Researcher: The target is the bacterial ATP-dependent Clp protease adapter protein ClpS: MSLNEPSIKQRTSSKVEKKEGYPPMYRVVLHNDDYTTMEFVVQILITVFGKSLEKASIIMLNIHKQGKGICGSYTREVAETKVNTVHHLAREQGFPLKSTMEKE

The starting nanobody, numbered sequentially along its chain, is: EVQLVESGGGLVKPGGSLRLSCAASGFTFSFYAMAWFRQAPGKEREFVSAIDMDENTKYADSVKGRFTISRDNAKNSLYLQMNSLRAEDTAVYYCARGASSSLRRAIEGGDYWGQGTLVTVSS

Modeller: The structures and binding outcomes here are all computed, with no measured affinities behind them.

Researcher: What does F31→K/M53→Y do to the nanobody?

Modeller: It is expected to reduce affinity greatly. In the starting design, F31 in CDR1 rests against the target's M38, E39 and M60, while M53 in CDR2 lies against the target's M38 and H64. The variant has no reliable placement on ClpS. A charged lysine probably suits those greasy methionines poorly, and tyrosine is less pliable than methionine, but their effects can't be separated.

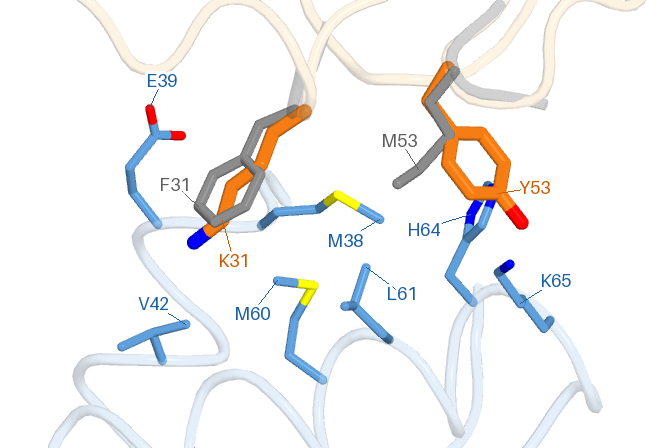
F31→K/M53→Y is overlaid on the earlier pose, with old side chains gray, new ones orange and target residues, including M38, E39, M60 and H64, blue. Each close-up shows one of several predicted models, with close polar atoms joined by dashes; the discussion ignores those that don't recur across predictions.

Researcher: What about R105→F in CDR3?

Modeller: Computed binding goes down sharply. The binder's R105 lies against Y35 in a target loop, and with phenylalanine the binding arrangement becomes uncertain. Arginine can set a flat, positive group against an aromatic ring, and the target's acidic D34 is next door, so a neutral ring may be a poor substitute.

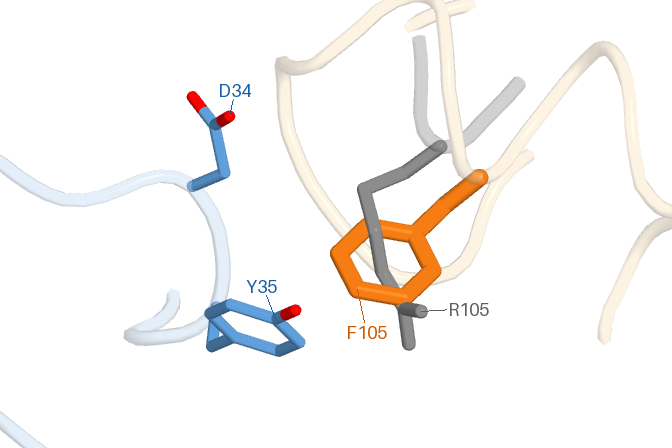
R105→F is shown beside the target's D34 and Y35.

Researcher: And S101→R, in the same loop?

Modeller: A large loss of affinity is expected. The binder's small S101 sits against the target's M38, whereas the arginine variant yields no dependable complex. I infer that a long, charged side chain is hard to accommodate there.

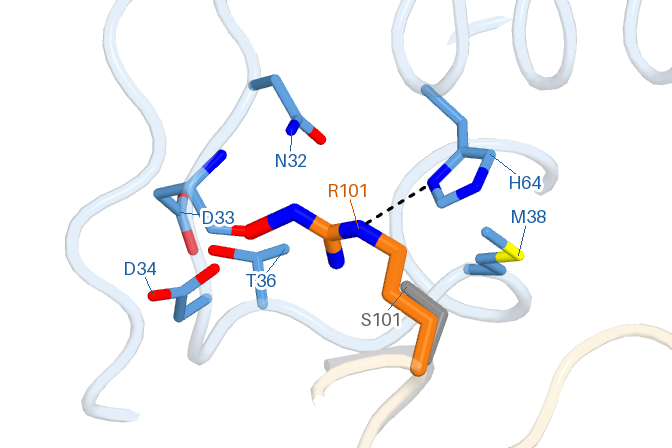
S101→R appears among the target's N32, D33, D34, T36, M38 and H64.

Researcher: How does T28→R/Y32→S in CDR1 fare?

Modeller: Computed binding falls steeply, so the starting design remains the current lead. Its T28 only grazes the target's E39, but its Y32 both leans on that glutamate and hydrogen-bonds to it. Serine probably can't reach as far as tyrosine, though the variant's placement is unresolved and the arginine could also contribute.

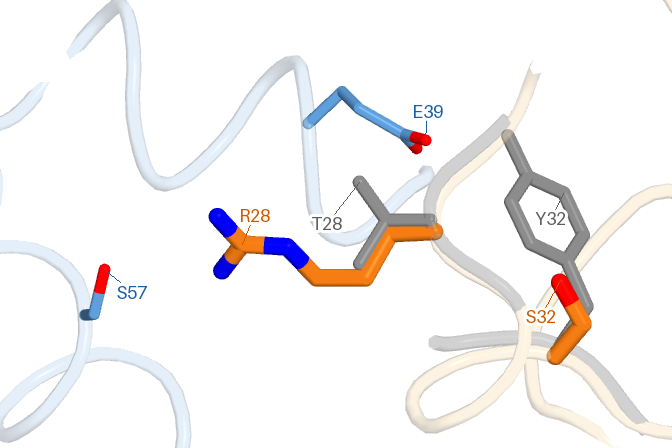
T28→R/Y32→S is laid onto the earlier pose near the target's E39 and S57.

Researcher: What happens with R104→L in CDR3?

Modeller: This substitution is expected to enhance affinity, and it is carried forward. The binder's R104 has no consistent partner on ClpS, and leucine merely brushes the target's D34. The gains appear nearby: the binder's S100 now rests on the target's Y35, and its S102 hydrogen-bonds to D34. Leucine may therefore help indirectly, by changing how CDR3 settles against the target loop.

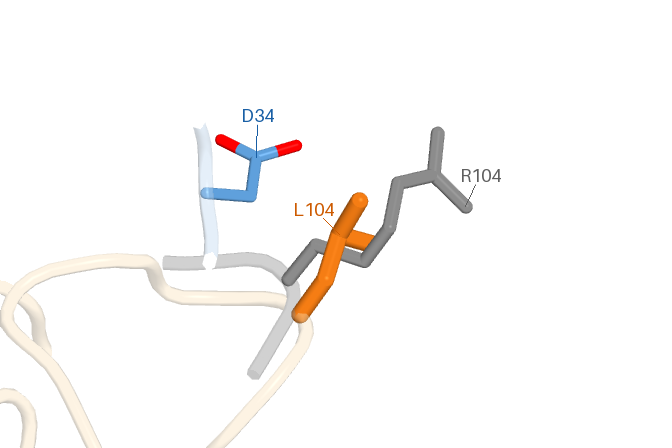
R104→L is shown next to the target's D34.

Researcher: On that background, what does D54→T/S100→A do?

Modeller: Computed binding goes up, and both substitutions enter the current lead. In CDR2, D54 hydrogen-bonds to the target's H64 and forms a salt bridge with its K65. Threonine gives up the charge pairing but keeps the hydrogen bond and fits against both residues. In CDR3, alanine still touches the target's Y35 but loses serine's hydrogen bond to the D34 backbone.

Elsewhere, the binder's M53 gains the target's M60, and its S101 trades contact with M38 for a hydrogen bond to H64. A closer fit around H64 may outweigh the losses, although this pair alone can't show which substitution helps.

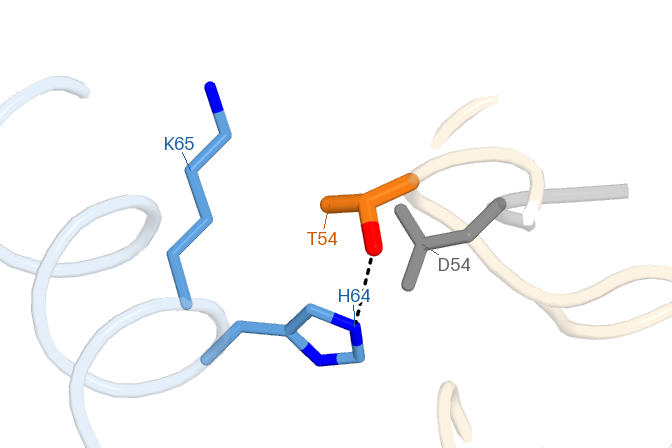
D54→T is shown with the target's H64 and K65.

Researcher: What is the prediction for Y32→Q/S101→Y?

Modeller: Expected affinity is far below the current lead's. The pair replaces two hydrogen-bonding binder residues, Y32 at the target's E39 and S101 at its H64, and no convincing complex emerges. Both replacements can form hydrogen bonds in principle, so shape or reach may be the trouble at either site.

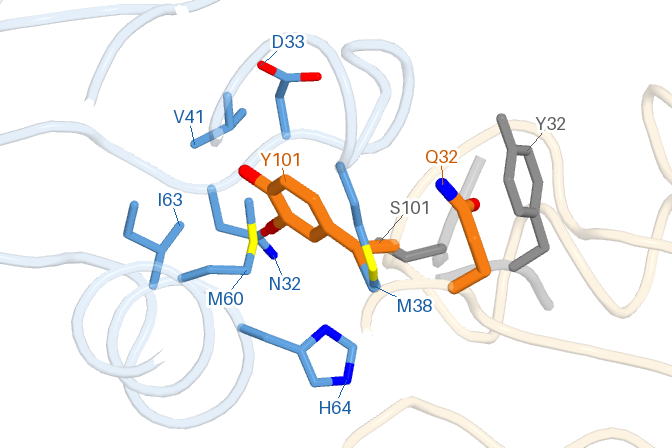
Y32→Q/S101→Y appears with target residues including N32, D33, M38, M60 and H64.

Researcher: And S101→L by itself?

Modeller: Leucine is expected to reduce affinity severely. It can't supply serine's hydrogen bond to the target's H64, and the nanobody's position becomes doubtful. Since arginine also does badly here, bulk is a more plausible common cause than charge.

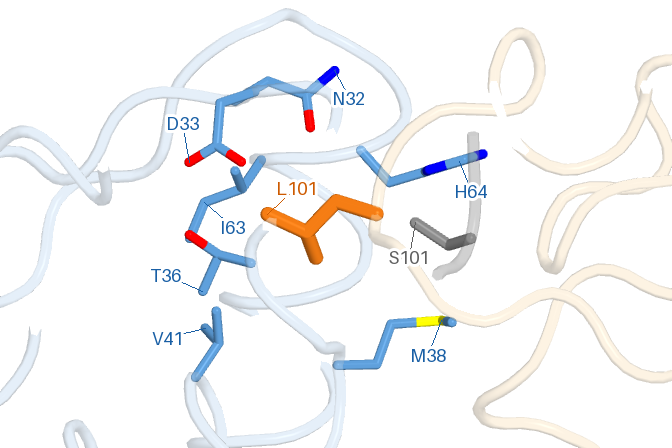
S101→L is drawn among target residues including T36, M38, V41, I63 and H64.

Researcher: How about A100→T/R105→Y?

Modeller: Computed binding drops a long way. In the current lead, A100 contacts the target's Y35, and R105 lies along both D34 and Y35. The variant can't be placed with confidence. Adding a branch at one position and removing a charge at the other could each disturb the hold on this target loop.

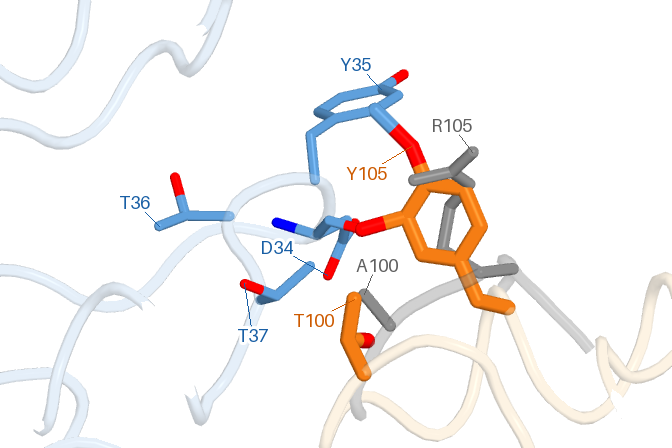
A100→T/R105→Y is shown along the target's D34, Y35, T36 and T37.

Researcher: What does F31→I do in CDR1?

Modeller: It is expected to reduce affinity by a wide margin. The binder's phenylalanine spans the target's M38, E39, V42 and M60, whereas isoleucine reaches M38 and S57, and the nanobody shifts. New contacts form: binder Y32 with target M38, a hydrogen bond from binder D52 to target H64, and a salt bridge from binder R97 to target E39. But the binder's M53, A100 and S101 lose their respective contacts with M38, Y35 and H64. The broad ring seems to seat the interface in a way that isoleucine, though also hydrophobic, does not.

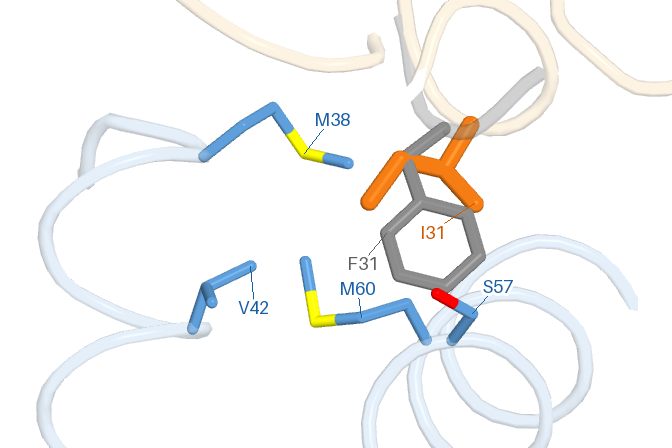
F31→I is shown near the target's M38, V42, S57 and M60, with the old binder laid onto the new pose.

Researcher: What about R105→Y alone?

Modeller: Computed binding goes down heavily, even with position 100 untouched. Arginine's contacts with the target's D34 and Y35 give way to an ill-defined complex. Tyrosine thus fares like phenylalanine, suggesting that a ring, with or without a hydroxyl, lacks the charge or flexible reach this site prefers.

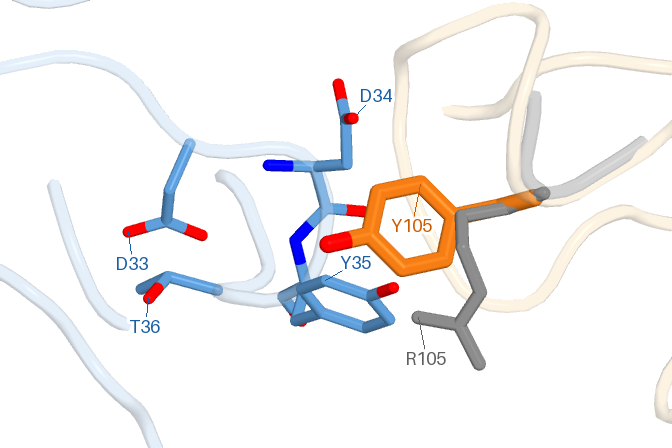
R105→Y is superimposed on the earlier pose beside the target's D33, D34, Y35 and T36.

Researcher: And F31→G/R105→T?

Modeller: Much lower affinity is expected, with no trustworthy binding geometry. Glycine removes the ring covering the target's M38, E39, V42 and M60, while threonine is far shorter than the arginine lying on its D34 and Y35. Both patches probably suffer, in unknown proportions.

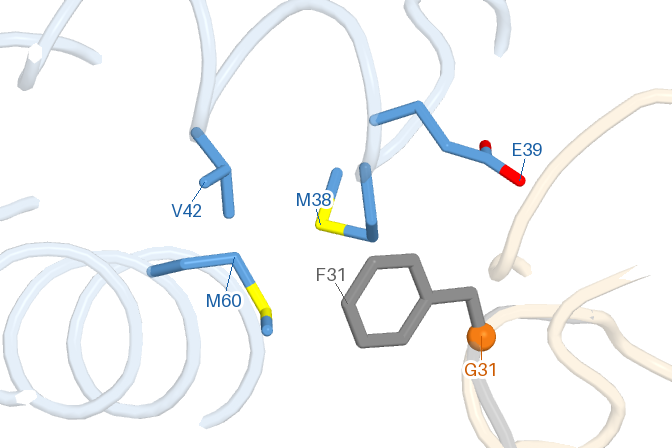
F31→G is overlaid on the earlier pose against the target's M38, E39, V42 and M60.

Researcher: Where does A99→V/S101→W leave binding?

Modeller: Computed binding ends up far lower. The binder's A99 only skims the target's T37, and its S101 hydrogen-bonds to H64; where their replacements would sit is unclear. Tryptophan fits the pattern of trouble with bulk at 101, but valine's share is unknown.

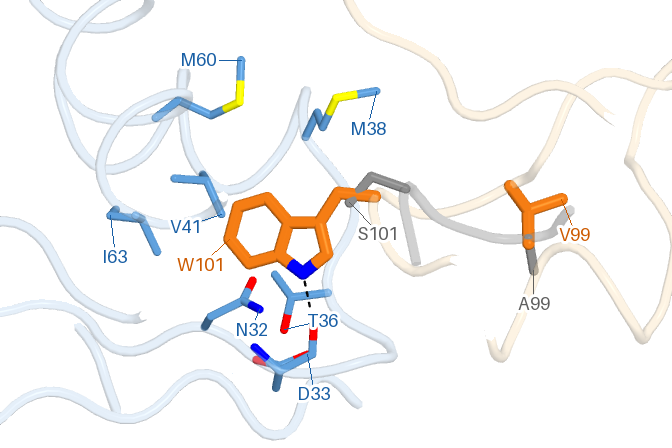
A99→V/S101→W appears with target residues including T36, M38, V41, M60 and I63.

Researcher: What comes of M53→L in CDR2?

Modeller: It is expected to reduce affinity, so methionine stays. The binder's M53 touches the target's M38, M60, L61 and H64, while leucine retains only H64. The binder's S101 regains contact with M38, without making up the difference. Methionine's unbranched, flexible chain probably reaches across this helical surface better than leucine's forked one.

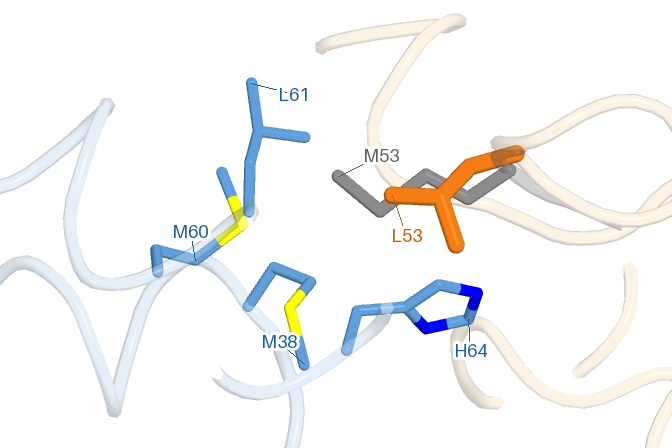
M53→L is shown facing the target's M38, M60, L61 and H64.

Researcher: And A100→S, which restores the starting residue?

Modeller: Computed binding goes up, making this variant the current lead. Serine keeps alanine's contact with the target's Y35 and recovers the hydrogen bond to the D34 backbone, which a methyl group can't make. The binder's D52 also comes against the target's H64. This design differs from the earlier R104→L lead only by D54→T, so threonine earns credit for a predicted gain, while the alanine that arrived with it carries a cost.

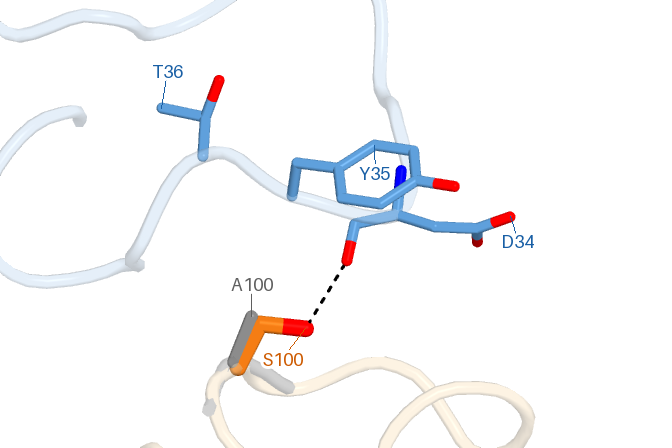
A100→S is drawn beside the target's D34, Y35 and T36.

Researcher: How does Y32→E compare with that?

Modeller: It is expected to reduce affinity drastically. The binder's tyrosine lies against the target's E39 and hydrogen-bonds to it, whereas the glutamate variant has no clear docking position. Replacing that donor with a negative charge likely sets up repulsion as well as removing the ring.

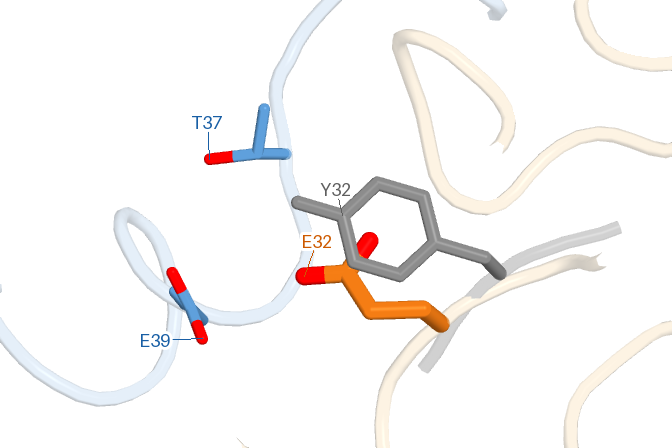
Y32→E is shown near the target's T37 and E39.

Researcher: What about F31→L/S101→H?

Modeller: Computed binding goes down. The binder's L31 keeps the target's M38, E39 and M60 but misses V42. Its H101 exchanges serine's hydrogen bond to H64 for bonds to the target's N32 and D33 backbone, and presses against M38 and H64. Meanwhile, the binder's D52, M53 and S100 lose their respective contacts with H64, M38 and Y35. A larger residue can thus fit at 101, perhaps at its neighbours' expense, though either substitution could cause the decline.

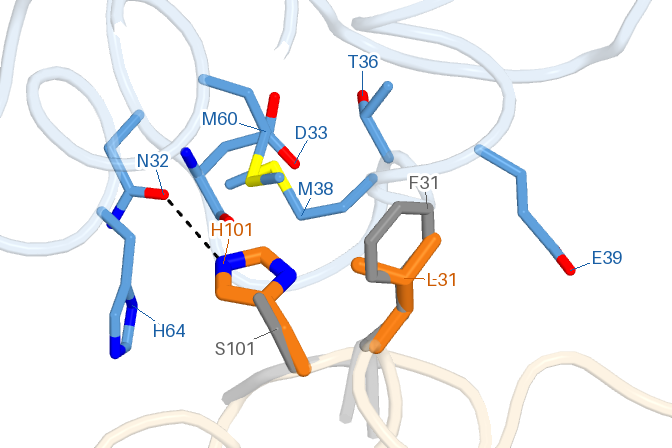
F31→L/S101→H appears with target residues including N32, D33, M38, E39, M60 and H64.

Researcher: And S101→A?

Modeller: Computed binding is essentially unchanged, and the current lead keeps serine. Alanine loses the hydrogen bond to the target's H64 but nestles against its M38, while the binder's D52 loses touch with H64. Set beside the larger replacements, this suggests that small size matters more at 101 than the hydroxyl.

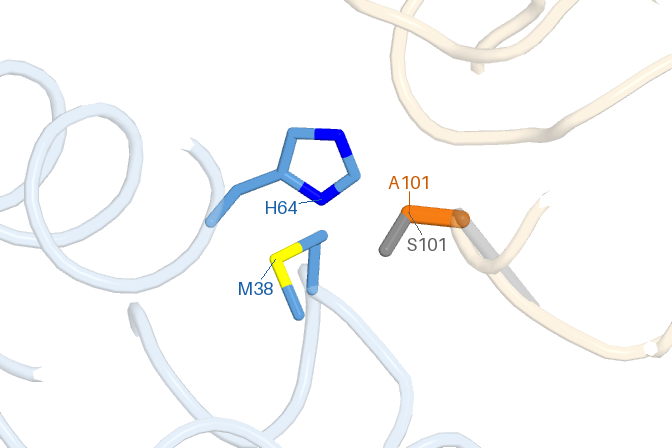
S101→A is shown with the target's M38 and H64.

Researcher: What does S100→Y/R105→K do?

Modeller: The pair is expected to reduce affinity substantially, and its bound arrangement is uncertain. The binder's S100 and R105 both engage the target's D34 and Y35. Tyrosine may be too large to reproduce serine's bond to the backbone, and lysine keeps the charge but lacks arginine's flat tip. Whether lysine alone would be tolerated remains open.

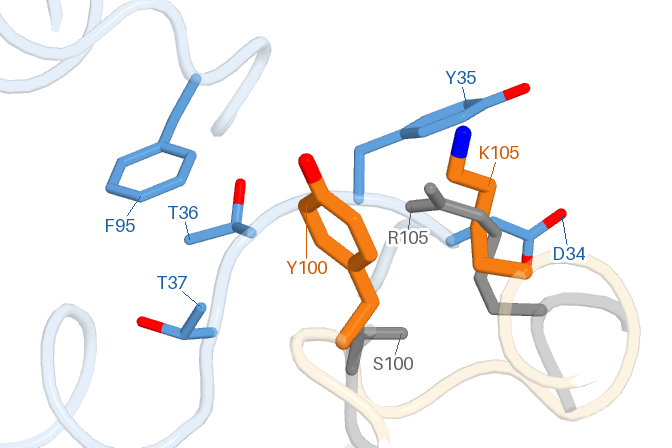
S100→Y/R105→K is drawn near the target's D34, Y35, T36, T37 and F95.

Researcher: Which design comes out best overall?

Modeller: The one carrying D54→T/R104→L, with serine back at 100. Its computed binding is far above the starting design's, and its interface is confidently predicted. Its sequence is: EVQLVESGGGLVKPGGSLRLSCAASGFTFSFYAMAWFRQAPGKEREFVSAIDMTENTKYADSVKGRFTISRDNAKNSLYLQMNSLRAEDTAVYYCARGASSSLLRAIEGGDYWGQGTLVTVSS

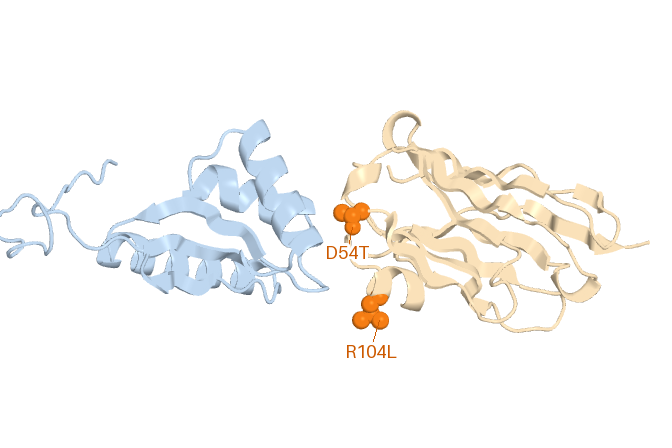
The whole final complex shows ClpS in pale blue and the nanobody in pale orange, with the side chains from D54→T/R104→L as orange spheres.

Researcher: So what does this target want from a binder?

Modeller: On the ClpS helices, the predictions favor a broad ring at binder position 31 and a flexible methionine at 53, both covering the target's M38 and M60. They favor tyrosine at 32 to hydrogen-bond with the target's E39, and threonine at 54 against its H64 and K65, even over an aspartate that makes a salt bridge.

At the target's D34 and Y35, they favor hydrogen-bonding serine at binder position 100 and arginine at 105, supported by leucine at 104. The binder's S102 also bonds to D34, though no variant tests it. Position 101 does best small, as serine or alanine.

The substitutions to avoid are bulk at 101, aromatic rings at 105, an acid at 32, isoleucine at 31 and leucine at 53. On this surface, predicted affinity appears to depend on a side chain's shape even when its hydrophobic character is preserved.